Interviewer: The target is triosephosphate isomerase from bacteria, and the binder is a small helical protein designed against it.
Target sequence: MKKIIIANWKMNPKTLKEAKRLFKDTQKFAGEHKNAEIIVCPPFVYLPEIFGGKKFGNLRLGAQDCFWQNEGAYTGEISPAMLKNLKVNYVIIGHSERRVNLGETDEMINKKIRMALKEKFKVIFCVGERKRDEAGDYFNFLKKEIETGLSQTPSDLLNGLLIAYEPIWAISSGKNAKADTPDDLFKTVIFIRKVFAGMFGKSSAFSVPILYGGSVNQQNAKRFLEIEGIRGLLVGGASLSSKKFADIISAVAAGT
Starting binder: MKTPEEILKELREKIRELYNQLEEINFKDPNLQDEYFKTADEILDVAEEIDKTVREARKEARQ

Predicted structure:
Amino acid sequence: MKKIIIANWKMNPKTLKEAKRLFKDTQKFAGEHKNAEIIVCPPFVYLPEIFGGKKFGNLRLGAQDCFWQNEGAYTGEISPAMLKNLKVNYVIIGHSERRVNLGETDEMINKKIRMALKEKFKVIFCVGERKRDEAGDYFNFLKKEIETGLSQTPSDLLNGLLIAYEPIWAISSGKNAKADTPDDLFKTVIFIRKVFAGMFGKSSAFSVPILYGGSVNQQNAKRFLEIEGIRGLLVGGASLSSKKFADIISAVAAGT
Amino acid sequence: MKTPEEILKELREKIRELYNQLEEINFKDPNLQDEYFKTADEILDVAEEIDKTVREARKEARQ
């Protein structure tokens, strides 16, 4: 199965000219590595100008969010219908920055996921513990995020779901923390599969791709991609350098 | 009586063996999925013991 590499541009770059250049360079490198599926998620404002209505080989476009209604009195929101009209079929939902900075709740995320899956989007559902404190009970936090976020989701819609694990405490780690270790990731993959087995049955636990969305760069990408159960990466800051992102994509192509 | 370092060495060896067992289980075979999750539960239990042992060792080192 192909590995999945997602470029989350976040709130970047500042200009359309830079966005078009970054996309063009990324598209070139994606075309050189057909053994991976590449998804680029720019800010909404760049999607119409980048897409142009064409397919890009192994490259796909995604959005960084969507609302849980197709239209209506929701000033500022972007609907699944709007994104489908632009031929955008991937959407990031529940990203840690939205939870932390914008107060996005598990209940809001659940509504977004269910609507996006119903509209046949591929949903990149971001989960991850915010802190690792008292009694080391962070797996229960992760379990609650998954259970609440996927509450009332029909099992026949899971083929549109990807899980991106973002260890938020690892992103803001202190001077001595090694938050992004492969052994810790493997334990988390096992745990996520266990949660899915409890919710949707044992066979479903292995059909949903699990991606790593922590601090990924060109030096560590290969180690995370080699972990059993990791189908790919959600890349933030490194995706804003075409050179760094190309090196991450090349780690997939070197895979043995 | 074992030291925390000796306990951690044994637990890390045990979890490594369990990782190897888990990677060899063909989970596409429905008859082996129960074995997969049984081994997964053992891994999570050992990981919890490692965490507890590390916390206790760090508490003693601060004295």
């Amino acid at each position: 199965m192909k590995k999945i590499i997602i470029a989350n541009w976040k709130m970047n770059p500042k200009t359309l000219k830079e966005a078009k250049r970054l996309f063009k360079d990324t598209q070139k490198f994606a075309g050189e590595h057909k053994n991976a599926e590449i998804i680029v998620c720019p800010p909404f404002v760049y999607l119409p100008e980048i897409f142009g209505g064409k397919k890009f080989g192994n490259l796909r476009l995604g959005a960084q969010d969507c609302f849980w209604q197709n239209e209506g009195a929701y000033t500022g929101e972007i609907s699944p219908a709007m994104l489908k009209n632009l031929k955008v079929n991937y959407v990031i939902i529940g990203h840690s920055e939205r939870r932390v900075n914008l107060g996005e709740t598990d209940e809001m995320i659940n509504k977004k996921i269910r609507m996006a899956l119903k509209e046949k989007f591929k949903v990149i559902f971001c989960v991850g513990e915010r802190k690792r404190d008292e009694a080391g009970d962070y797996f229960n936090f992760l379990k609650k995020e998954i259970e609440t976020g996927l509450s009332q989701t029909p099992s026949d819609l899971l083929n549109g779901l990807l899980i991106a694990y973002e260890p938020i405490w690892a992103i803001s780690s202190g001077k001595n923390a090694k938050a992004d270790t492969p052994d810790d990731l493997f334990k988390t993959v096992i745990f996520i599969r266990k949660v899915f087995a409890g919710m949707f049955g044992k066979s479903s636990a292995f059909s949903v791709p699990i991606l790593y969305g922590g601090s990924v760069n060109q030096q560590n990408a290969k180690r995370f991609l080699e972990i059993e159960g990791i189908r790919g990466l959600l890349v933030g800051g490194a995706s804003l350098s075409s050179k760094k992102f190309a090196d991450i994509i090349s780690a997939v192509a070197a895979g043995t | 009586m074992k030291t925390p370092e000796e306990i951690l060495k044994e637990l890390r060896e045990k979890i490594r063996e369990l990782y190897n067992q888990l990677e060899e289980i063909n989970f596409k075979d429905p008859n082996l999925q129960d074995e997969y999750f049984k081994t997964a539960d053992e891994i999570l239990d050992v990981a919890e013991e490692i965490d507890k042992t590390v916390r206790e060792a760090r508490k003693e080192a601060r004295q």
Structures and outcomes alike are computed, not measured: what each sequence change does is inferred from how well a structure prediction model rates the interface.

Interviewer: Begin with alanine 40 to asparagine, on the binder's second helix. Does the mutant hold on to the target more tightly?

Designer: Seemingly not; its predicted grip loosens by a wide margin. Alanine 40 makes only marginal contact with the target's Ile190. With asparagine there, the model finds no placement of the binder it can trust, so there are no new contacts to read. My inference is that this spot, beside a greasy isoleucine, has little use for a larger, polar side chain. The starting design remains the best design so far.

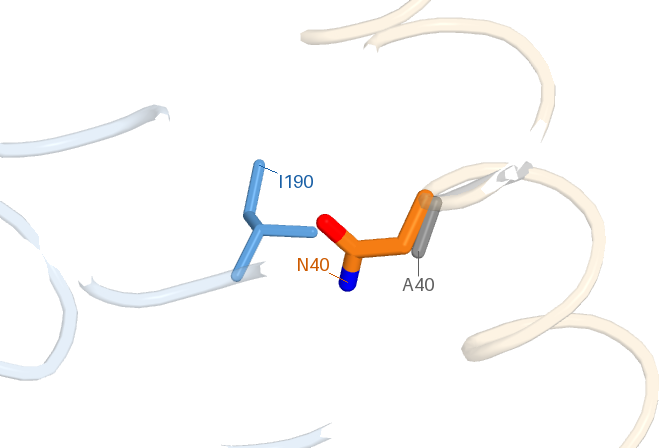
Alanine 40 to asparagine, laid onto the earlier design's pose, with the old side chain in gray, the new one in orange and the target's Ile190 in blue. These views use one predicted model apiece and draw its polar contacts as dashes; only those that persist from model to model count as bonds in the text.

Interviewer: Next, a double mutant: tyrosine 19 to leucine on the first helix and alanine 47 to methionine on the second. With respect to the target, does it bind more tightly than the best design so far?

Designer: No; predicted binding is far weaker. Tyrosine 19 lies against the target's Phe186, and alanine 47 against its Lys187. With both changed, the predicted pose is no longer reliable. Leucine gives up an aromatic ring that had been facing another ring, which may matter, but the two mutations came together and this result can't separate them. The starting design stays in place.

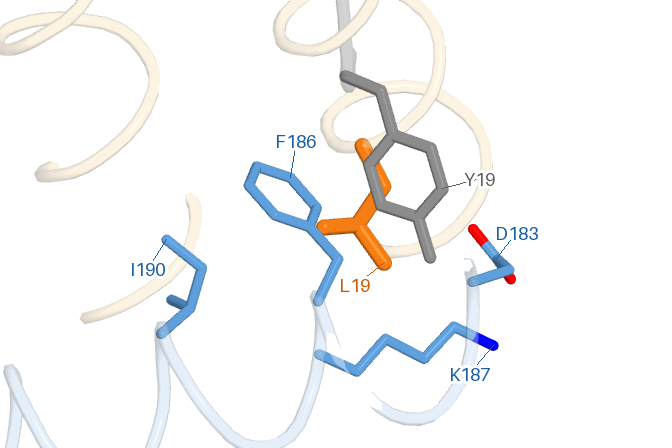
Tyrosine 19 to leucine, shown with the target's Asp183, Phe186, Lys187 and Ile190.

Interviewer: Back to position 40, this time alanine to glutamine. Does that favour binding or disfavour it?

Designer: Disfavours it, strongly, according to the model. The small alanine was just brushing the target's Ile190, and with glutamine the model again can't commit to a binding pose. Glutamine is longer than asparagine but equally uncharged and polar, so the same inference holds: size and polarity are unwelcome here. This mutant isn't carried forward either.

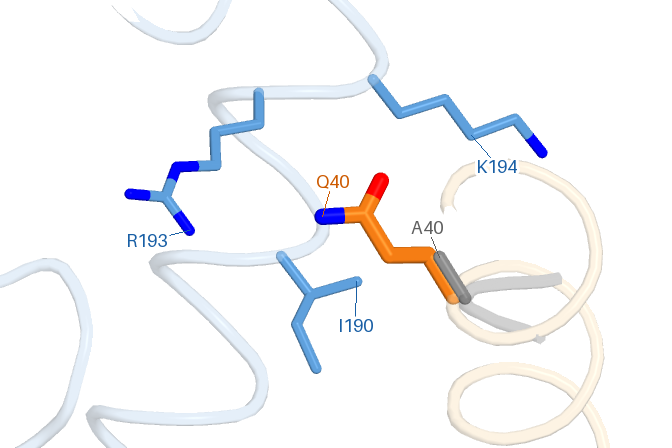
Alanine 40 to glutamine, laid onto the earlier design's pose, near the target's Ile190, Arg193 and Lys194.

Interviewer: What happens to binding if we go with alanine 47 to glycine, on its own?

Designer: Nothing really; it's predicted to be roughly unchanged. Alanine 47 rests on the target's Lys187, and glycine, with no side chain to speak of, leaves only a trace of that contact. Meanwhile the binder's leucine 44 picks up contact with Lys187. That may offset the loss, though it's only an inference. With no gain to show, the mutation is dropped and the starting design is still the best.

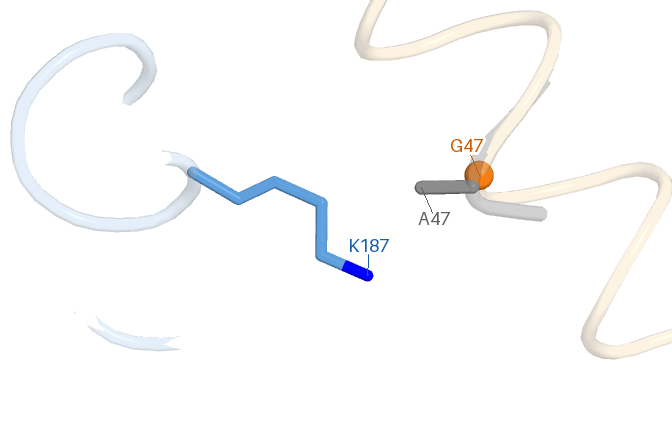
Alanine 47 to glycine, with the target's Lys187.

Interviewer: Now the loop between the helices. In a hypothetical where the best design so far acquires phenylalanine 27 to histidine, which direction would binding move?

Designer: Upward, most likely; the prediction is plainly better. Phenylalanine 27 packs on the target's Phe206. Histidine keeps that packing and adds a hydrogen bond to the target's Glu228. A likely reason is that histidine is both aromatic and polar, so it can serve the ring and the acid together, where phenylalanine serves only the ring. This mutant becomes the best design so far, and histidine 27 is carried forward.

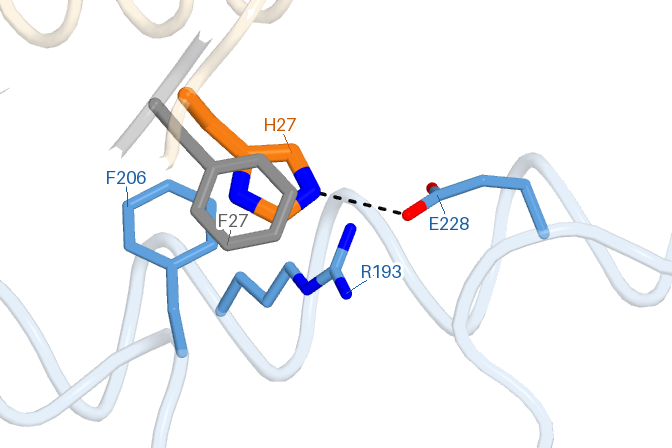
Phenylalanine 27 to histidine, with the target's Arg193, Phe206 and Glu228.

Interviewer: With histidine 27 in place, tyrosine 19 to leucine comes up again, now alone. Keep or toss, binding-wise?

Designer: Toss; predicted binding worsens greatly. In the current design tyrosine 19 packs on the target's Asp183 and Phe186. With leucine, no dependable pose comes out. This isolates the mutation: leucine at 19 is enough to spoil the prediction without any change at 47. I infer that the aromatic ring, the polar hydroxyl or both are needed here, since leucine has neither. The histidine 27 design stands.

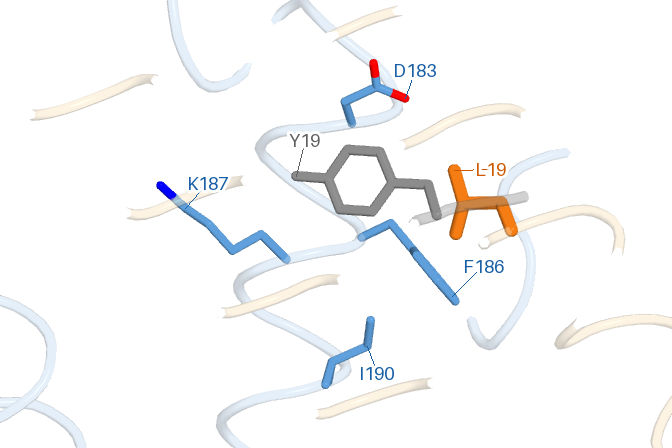
Tyrosine 19 to leucine as a single mutation, with the target's Asp183, Phe186, Lys187 and Ile190.

Interviewer: Then glutamine 33 to glutamate together with alanine 40 to lysine, both on the second helix. Does this mutant hold on more tightly?

Designer: Seemingly not; its grip is predicted to be much looser. Glutamine 33 packs on the target's Lys202 and Phe206, while alanine 40 only grazes Ile190. The double mutant has no pose worth trusting. Lysine is another large, polar residue at 40, so the failure fits what asparagine and glutamine did there. Glutamate 33 can't be judged: an acid near Lys202 might even have seemed attractive. Neither mutation is kept.

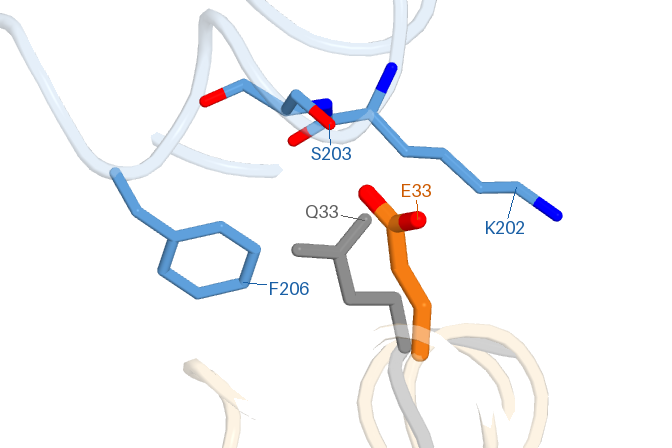
Glutamine 33 to glutamate, laid onto the earlier design's pose, with the target's Lys202, Ser203 and Phe206.

Interviewer: Another pair: tyrosine 36 to isoleucine and alanine 47 to tryptophan. Is it a tighter binder than the best design so far?

Designer: No; the model has it binding far more weakly. Tyrosine 36 hydrogen-bonds to the target's Arg193 and packs on both Arg193 and Phe206, and alanine 47 touches Lys187. Once both are changed, the model loses confidence in where the binder sits. Isoleucine's side chain can't form a hydrogen bond, and tryptophan is far bulkier than alanine, so either could be at fault. The best design so far is unchanged.

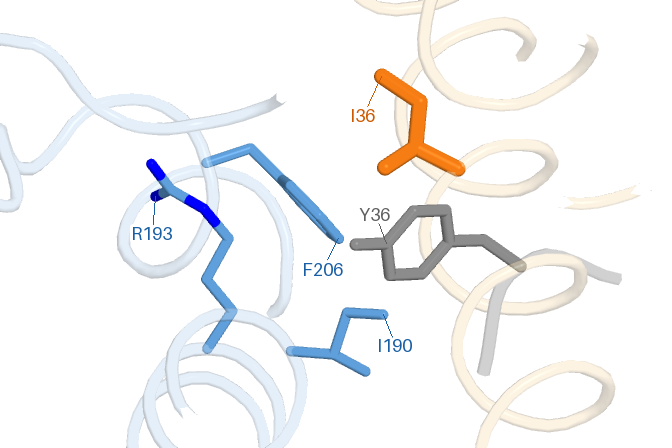
Tyrosine 36 to isoleucine, with the target's Ile190, Arg193 and Phe206.

Interviewer: Aspartate 34 to tyrosine, plus arginine 55 to histidine further along the same helix. Does the pair favour binding or disfavour it?

Designer: Disfavours it, and heavily, by the prediction. Aspartate 34 forms a salt bridge with the target's Lys202. The side chain of arginine 55 hydrogen-bonds to the target's backbone at Glu134 and Ala135, and also packs on Glu134. The double mutant yields no credible pose. Tyrosine can't replace aspartate's negative charge, which is a plausible cause, but the change at 55 is tangled up with it. Both are discarded.

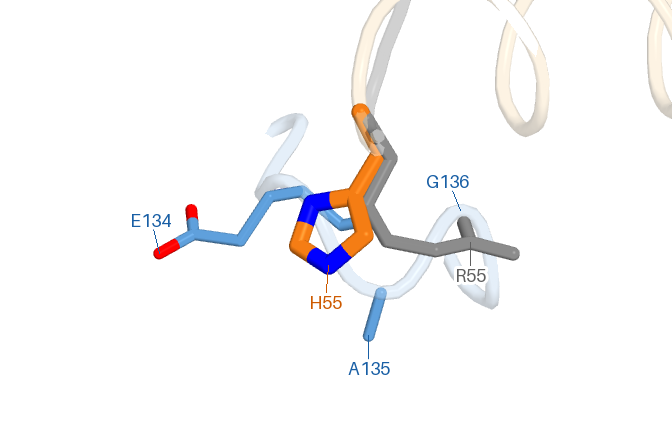
Arginine 55 to histidine, laid onto the earlier design's pose, with the target's Glu134, Ala135 and Gly136.

Interviewer: What happens to binding if glutamate 23, on the first helix, goes to phenylalanine?

Designer: Very little; the model rates it about the same. Glutamate 23 already packs on the target's Phe186. Phenylalanine keeps that contact and adds one with Glu228, yet the prediction doesn't improve. One possible reason is that an acid is a poor partner for a greasy ring, so the extra contact may be worth little. The best design so far keeps its glutamate.

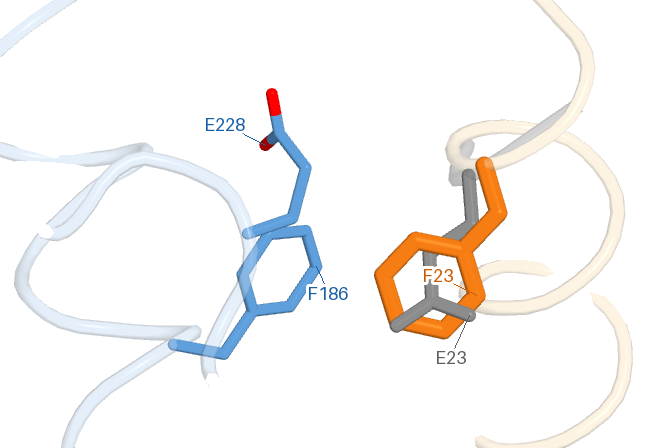
Glutamate 23 to phenylalanine, with the target's Phe186 and Glu228.

Interviewer: Suppose the best design so far acquires aspartate 34 to histidine, with nothing else altered. Which way would binding move?

Designer: Downward, most likely, and a long way. Aspartate 34 is the partner in that salt bridge with the target's Lys202, and with histidine the predicted complex has no settled arrangement. Histidine is neutral or positive, so it can't offer lysine the opposite charge; that's my inference for the loss. This time no second mutation clouds the picture. Aspartate 34 stays.

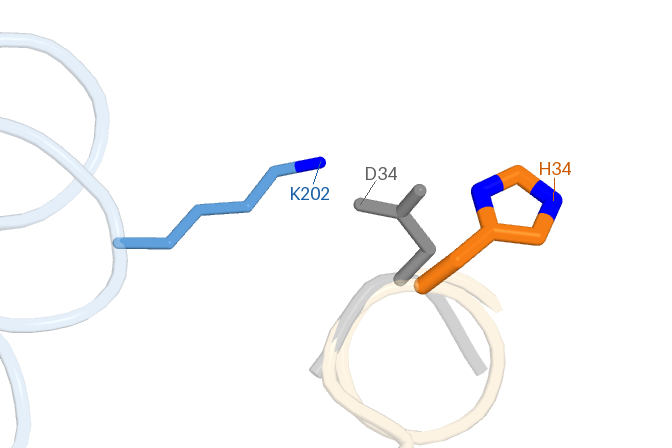
Aspartate 34 to histidine, laid onto the earlier design's pose, with the target's Lys202.

Interviewer: Two neighbouring aromatics next: tyrosine 36 to phenylalanine and phenylalanine 37 to tryptophan. Keep or toss?

Designer: Toss; binding is predicted to be much worse. Tyrosine 36 has its hydrogen bond to the target's Arg193 and packs there and on Phe206. Phenylalanine 37 is surrounded by the target's Arg193, Lys194, Ala197, Lys202 and Phe206. The double mutant has no convincing pose. Phenylalanine lacks tyrosine's hydroxyl, and tryptophan may be too big for a place with so many neighbours, but the result can't say which matters. Both original residues remain.

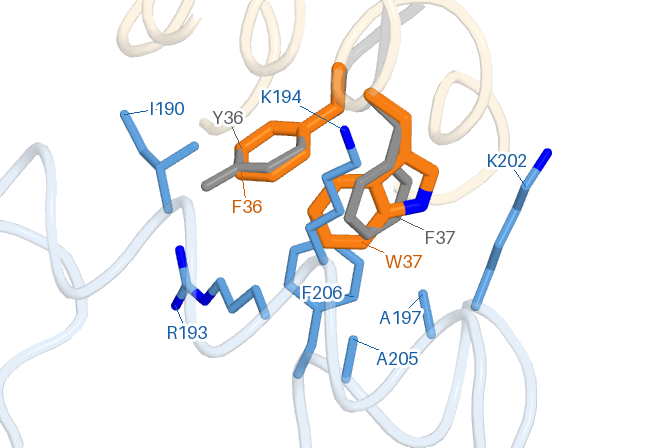
Tyrosine 36 to phenylalanine and phenylalanine 37 to tryptophan, laid onto the earlier design's pose, with the target's Ile190, Arg193, Lys194, Ala197, Lys202, Ala205 and Phe206.

Interviewer: Now leucine 44 to isoleucine with glutamate 48 to lysine. Does this mutant hold on to the target more tightly?

Designer: Seemingly yes; the prediction is plainly better. Isoleucine 44 keeps leucine's packing on the target's Phe139 and Phe191. Glutamate 48 had no steady contact, whereas lysine 48 lies against Phe139. Nearby, the binder's alanine 47 also reaches Phe139, and tyrosine 19 reaches Ile190. The new contact at 48 may help, but the credit belongs to the pair. Both mutations are carried forward, joining histidine 27 in the best design so far.

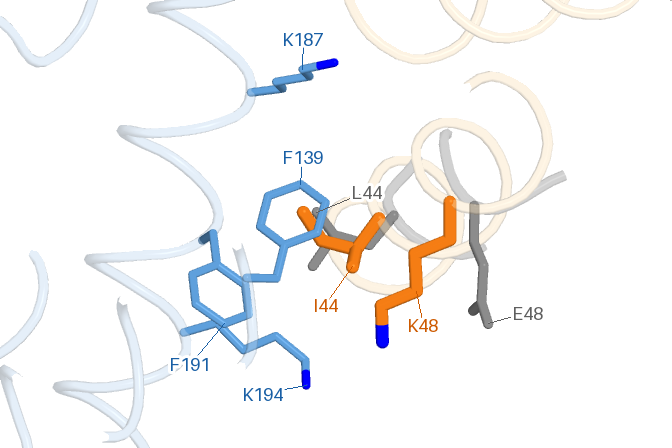
Leucine 44 to isoleucine and glutamate 48 to lysine, with the target's Phe139, Lys187, Phe191 and Lys194.

Interviewer: On the first helix, arginine 16 to histidine and leucine 22 to phenylalanine. Is the result a tighter binder than the best design so far?

Designer: No; predicted binding is weaker, and the whole pose shifts. Arginine 16 loses its salt bridge with the target's Asp183, and histidine 16 merely skims Glu228. Leucine 22 packed on Phe186 and Ile190; phenylalanine 22 packs on Phe206 instead. The binder's arginine 12 takes up a salt bridge with Asp183 and, with isoleucine 15, packs on Phe186. But tyrosine 19 loses its hydrogen bond to Asp183's backbone and its packing on Asp183 and Phe186. That loss may outweigh the gains, though neither mutation can be singled out. The earlier design holds its place.

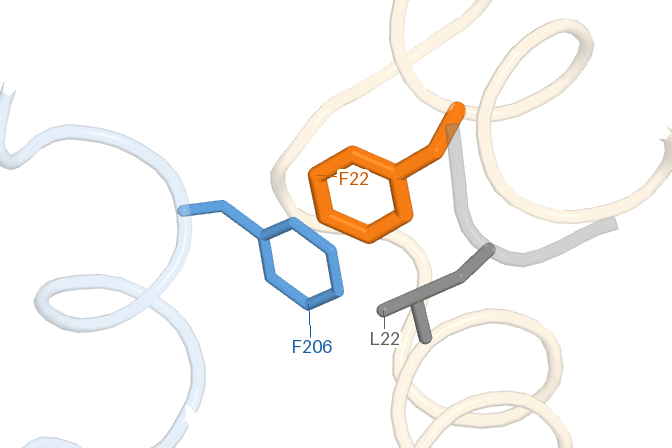
Leucine 22 to phenylalanine, with the old binder laid onto the new pose and the target's Phe206 shown.

Interviewer: Here's a pair that restores two starting residues: histidine 27 to phenylalanine and isoleucine 44 to leucine. Does it favour binding or disfavour it?

Designer: Disfavours it, by the model's reckoning. Phenylalanine 27 still packs on the target's Phe206 but loses the hydrogen bond to Glu228, a likely part of the cost given what histidine did alone. Leucine 44 still packs on Phe139 and Phe191, while alanine 47 and lysine 48 lose their contact with Phe139. Arginine 55 gains packing on Glu134 and a hydrogen bond to its backbone. The share due to position 44 remains unknown. Histidine 27 and isoleucine 44 are retained.

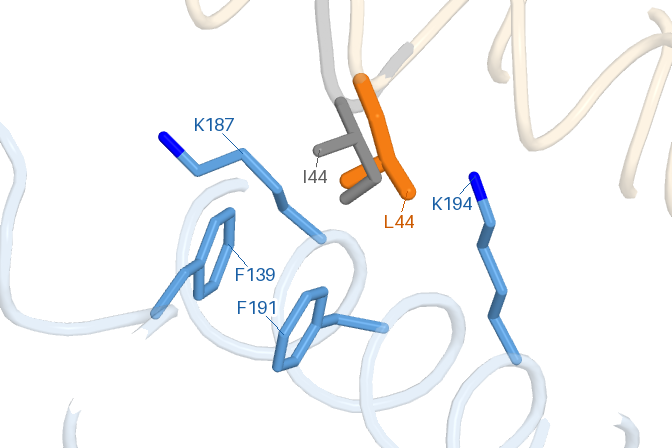
Isoleucine 44 to leucine, with the target's Phe139, Lys187, Phe191 and Lys194.

Interviewer: What happens if aspartate 34 goes to glutamate, which at least keeps the charge?

Designer: Binding gets much weaker, the model predicts. The aspartate's salt bridge with the target's Lys202 isn't replaced by one we can rely on, because no firm pose emerges. Glutamate has the same negative charge on a longer side chain, so I infer that length matters here as well as charge. The best design so far keeps aspartate 34.

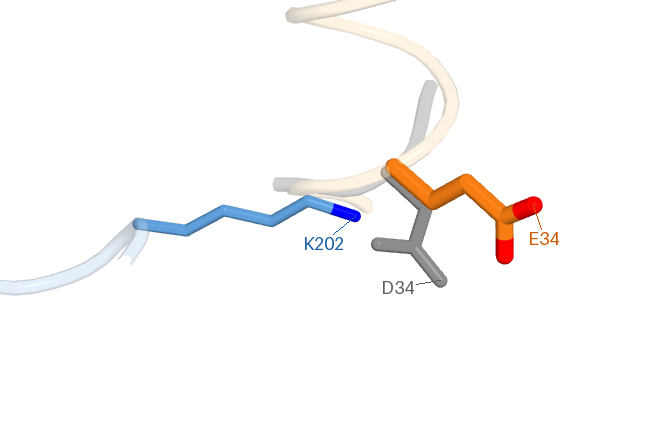
Aspartate 34 to glutamate, laid onto the earlier design's pose, with the target's Lys202.

Interviewer: And leucine 22 to isoleucine, alone. Where would that move binding?

Designer: Upward, most likely; it's a plain predicted improvement. Isoleucine 22 packs on the target's Phe186 and Ile190, just as leucine did. Tyrosine 19 and isoleucine 43 actually lose their contacts with Ile190, so the contacts don't explain the gain. Isoleucine 22 is carried forward, and this mutant becomes the best design so far.

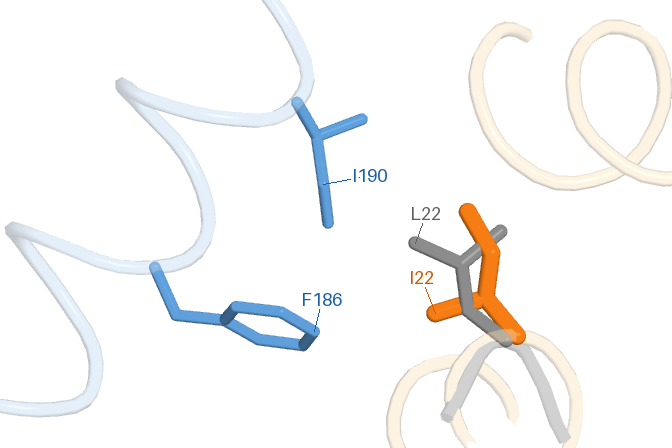
Leucine 22 to isoleucine, with the target's Phe186 and Ile190.

Interviewer: So which design finishes as the overall best?

Designer: That last one, with isoleucine 22, histidine 27, isoleucine 44 and lysine 48. It is predicted to be far better than the starting design, with a confident interface in which lysine 48 also forms a salt bridge with the target's Asp137.
Final binder: MKTPEEILKELREKIRELYNQIEEINHKDPNLQDEYFKTADEIIDVAKEIDKTVREARKEARQ

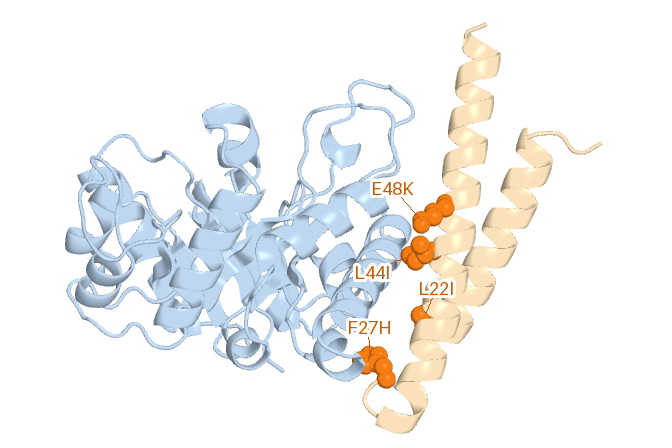
The whole final complex, with the target in pale blue, the binder in pale orange and the side chains that differ from the start as orange spheres.

Interviewer: What, then, does this target want from a binder?

Designer: The predictions favor an aspartate at 34 to meet the target's Lys202; histidine and glutamate each fail there alone, and tyrosine fails in a pair. They favor tyrosine at 19, against Asp183 and Phe186, where leucine won't do. At 22, isoleucine suits the greasy patch of Phe186 and Ile190 better than leucine. At 27, histidine can pack on Phe206 and also bond to Glu228.

Position 40 should stay small: asparagine and glutamine each fail there, and lysine fails alongside another change. Position 47 tolerates glycine, while methionine and tryptophan appear only in failed pairs, so bulk there is a risk rather than a proven fault. Position 23 accepts glutamate or phenylalanine equally.

Some lessons stay tentative. Isoleucine 44 and lysine 48 help as a pair, around Phe139. Tyrosine 36 and phenylalanine 37 have broad contacts and are best left alone, though neither was tested singly. The same caution covers arginine 16, which pairs with Asp183, and glutamine 33. Above all, the predictions warn against giving up a well-matched charge or aromatic ring just to add size.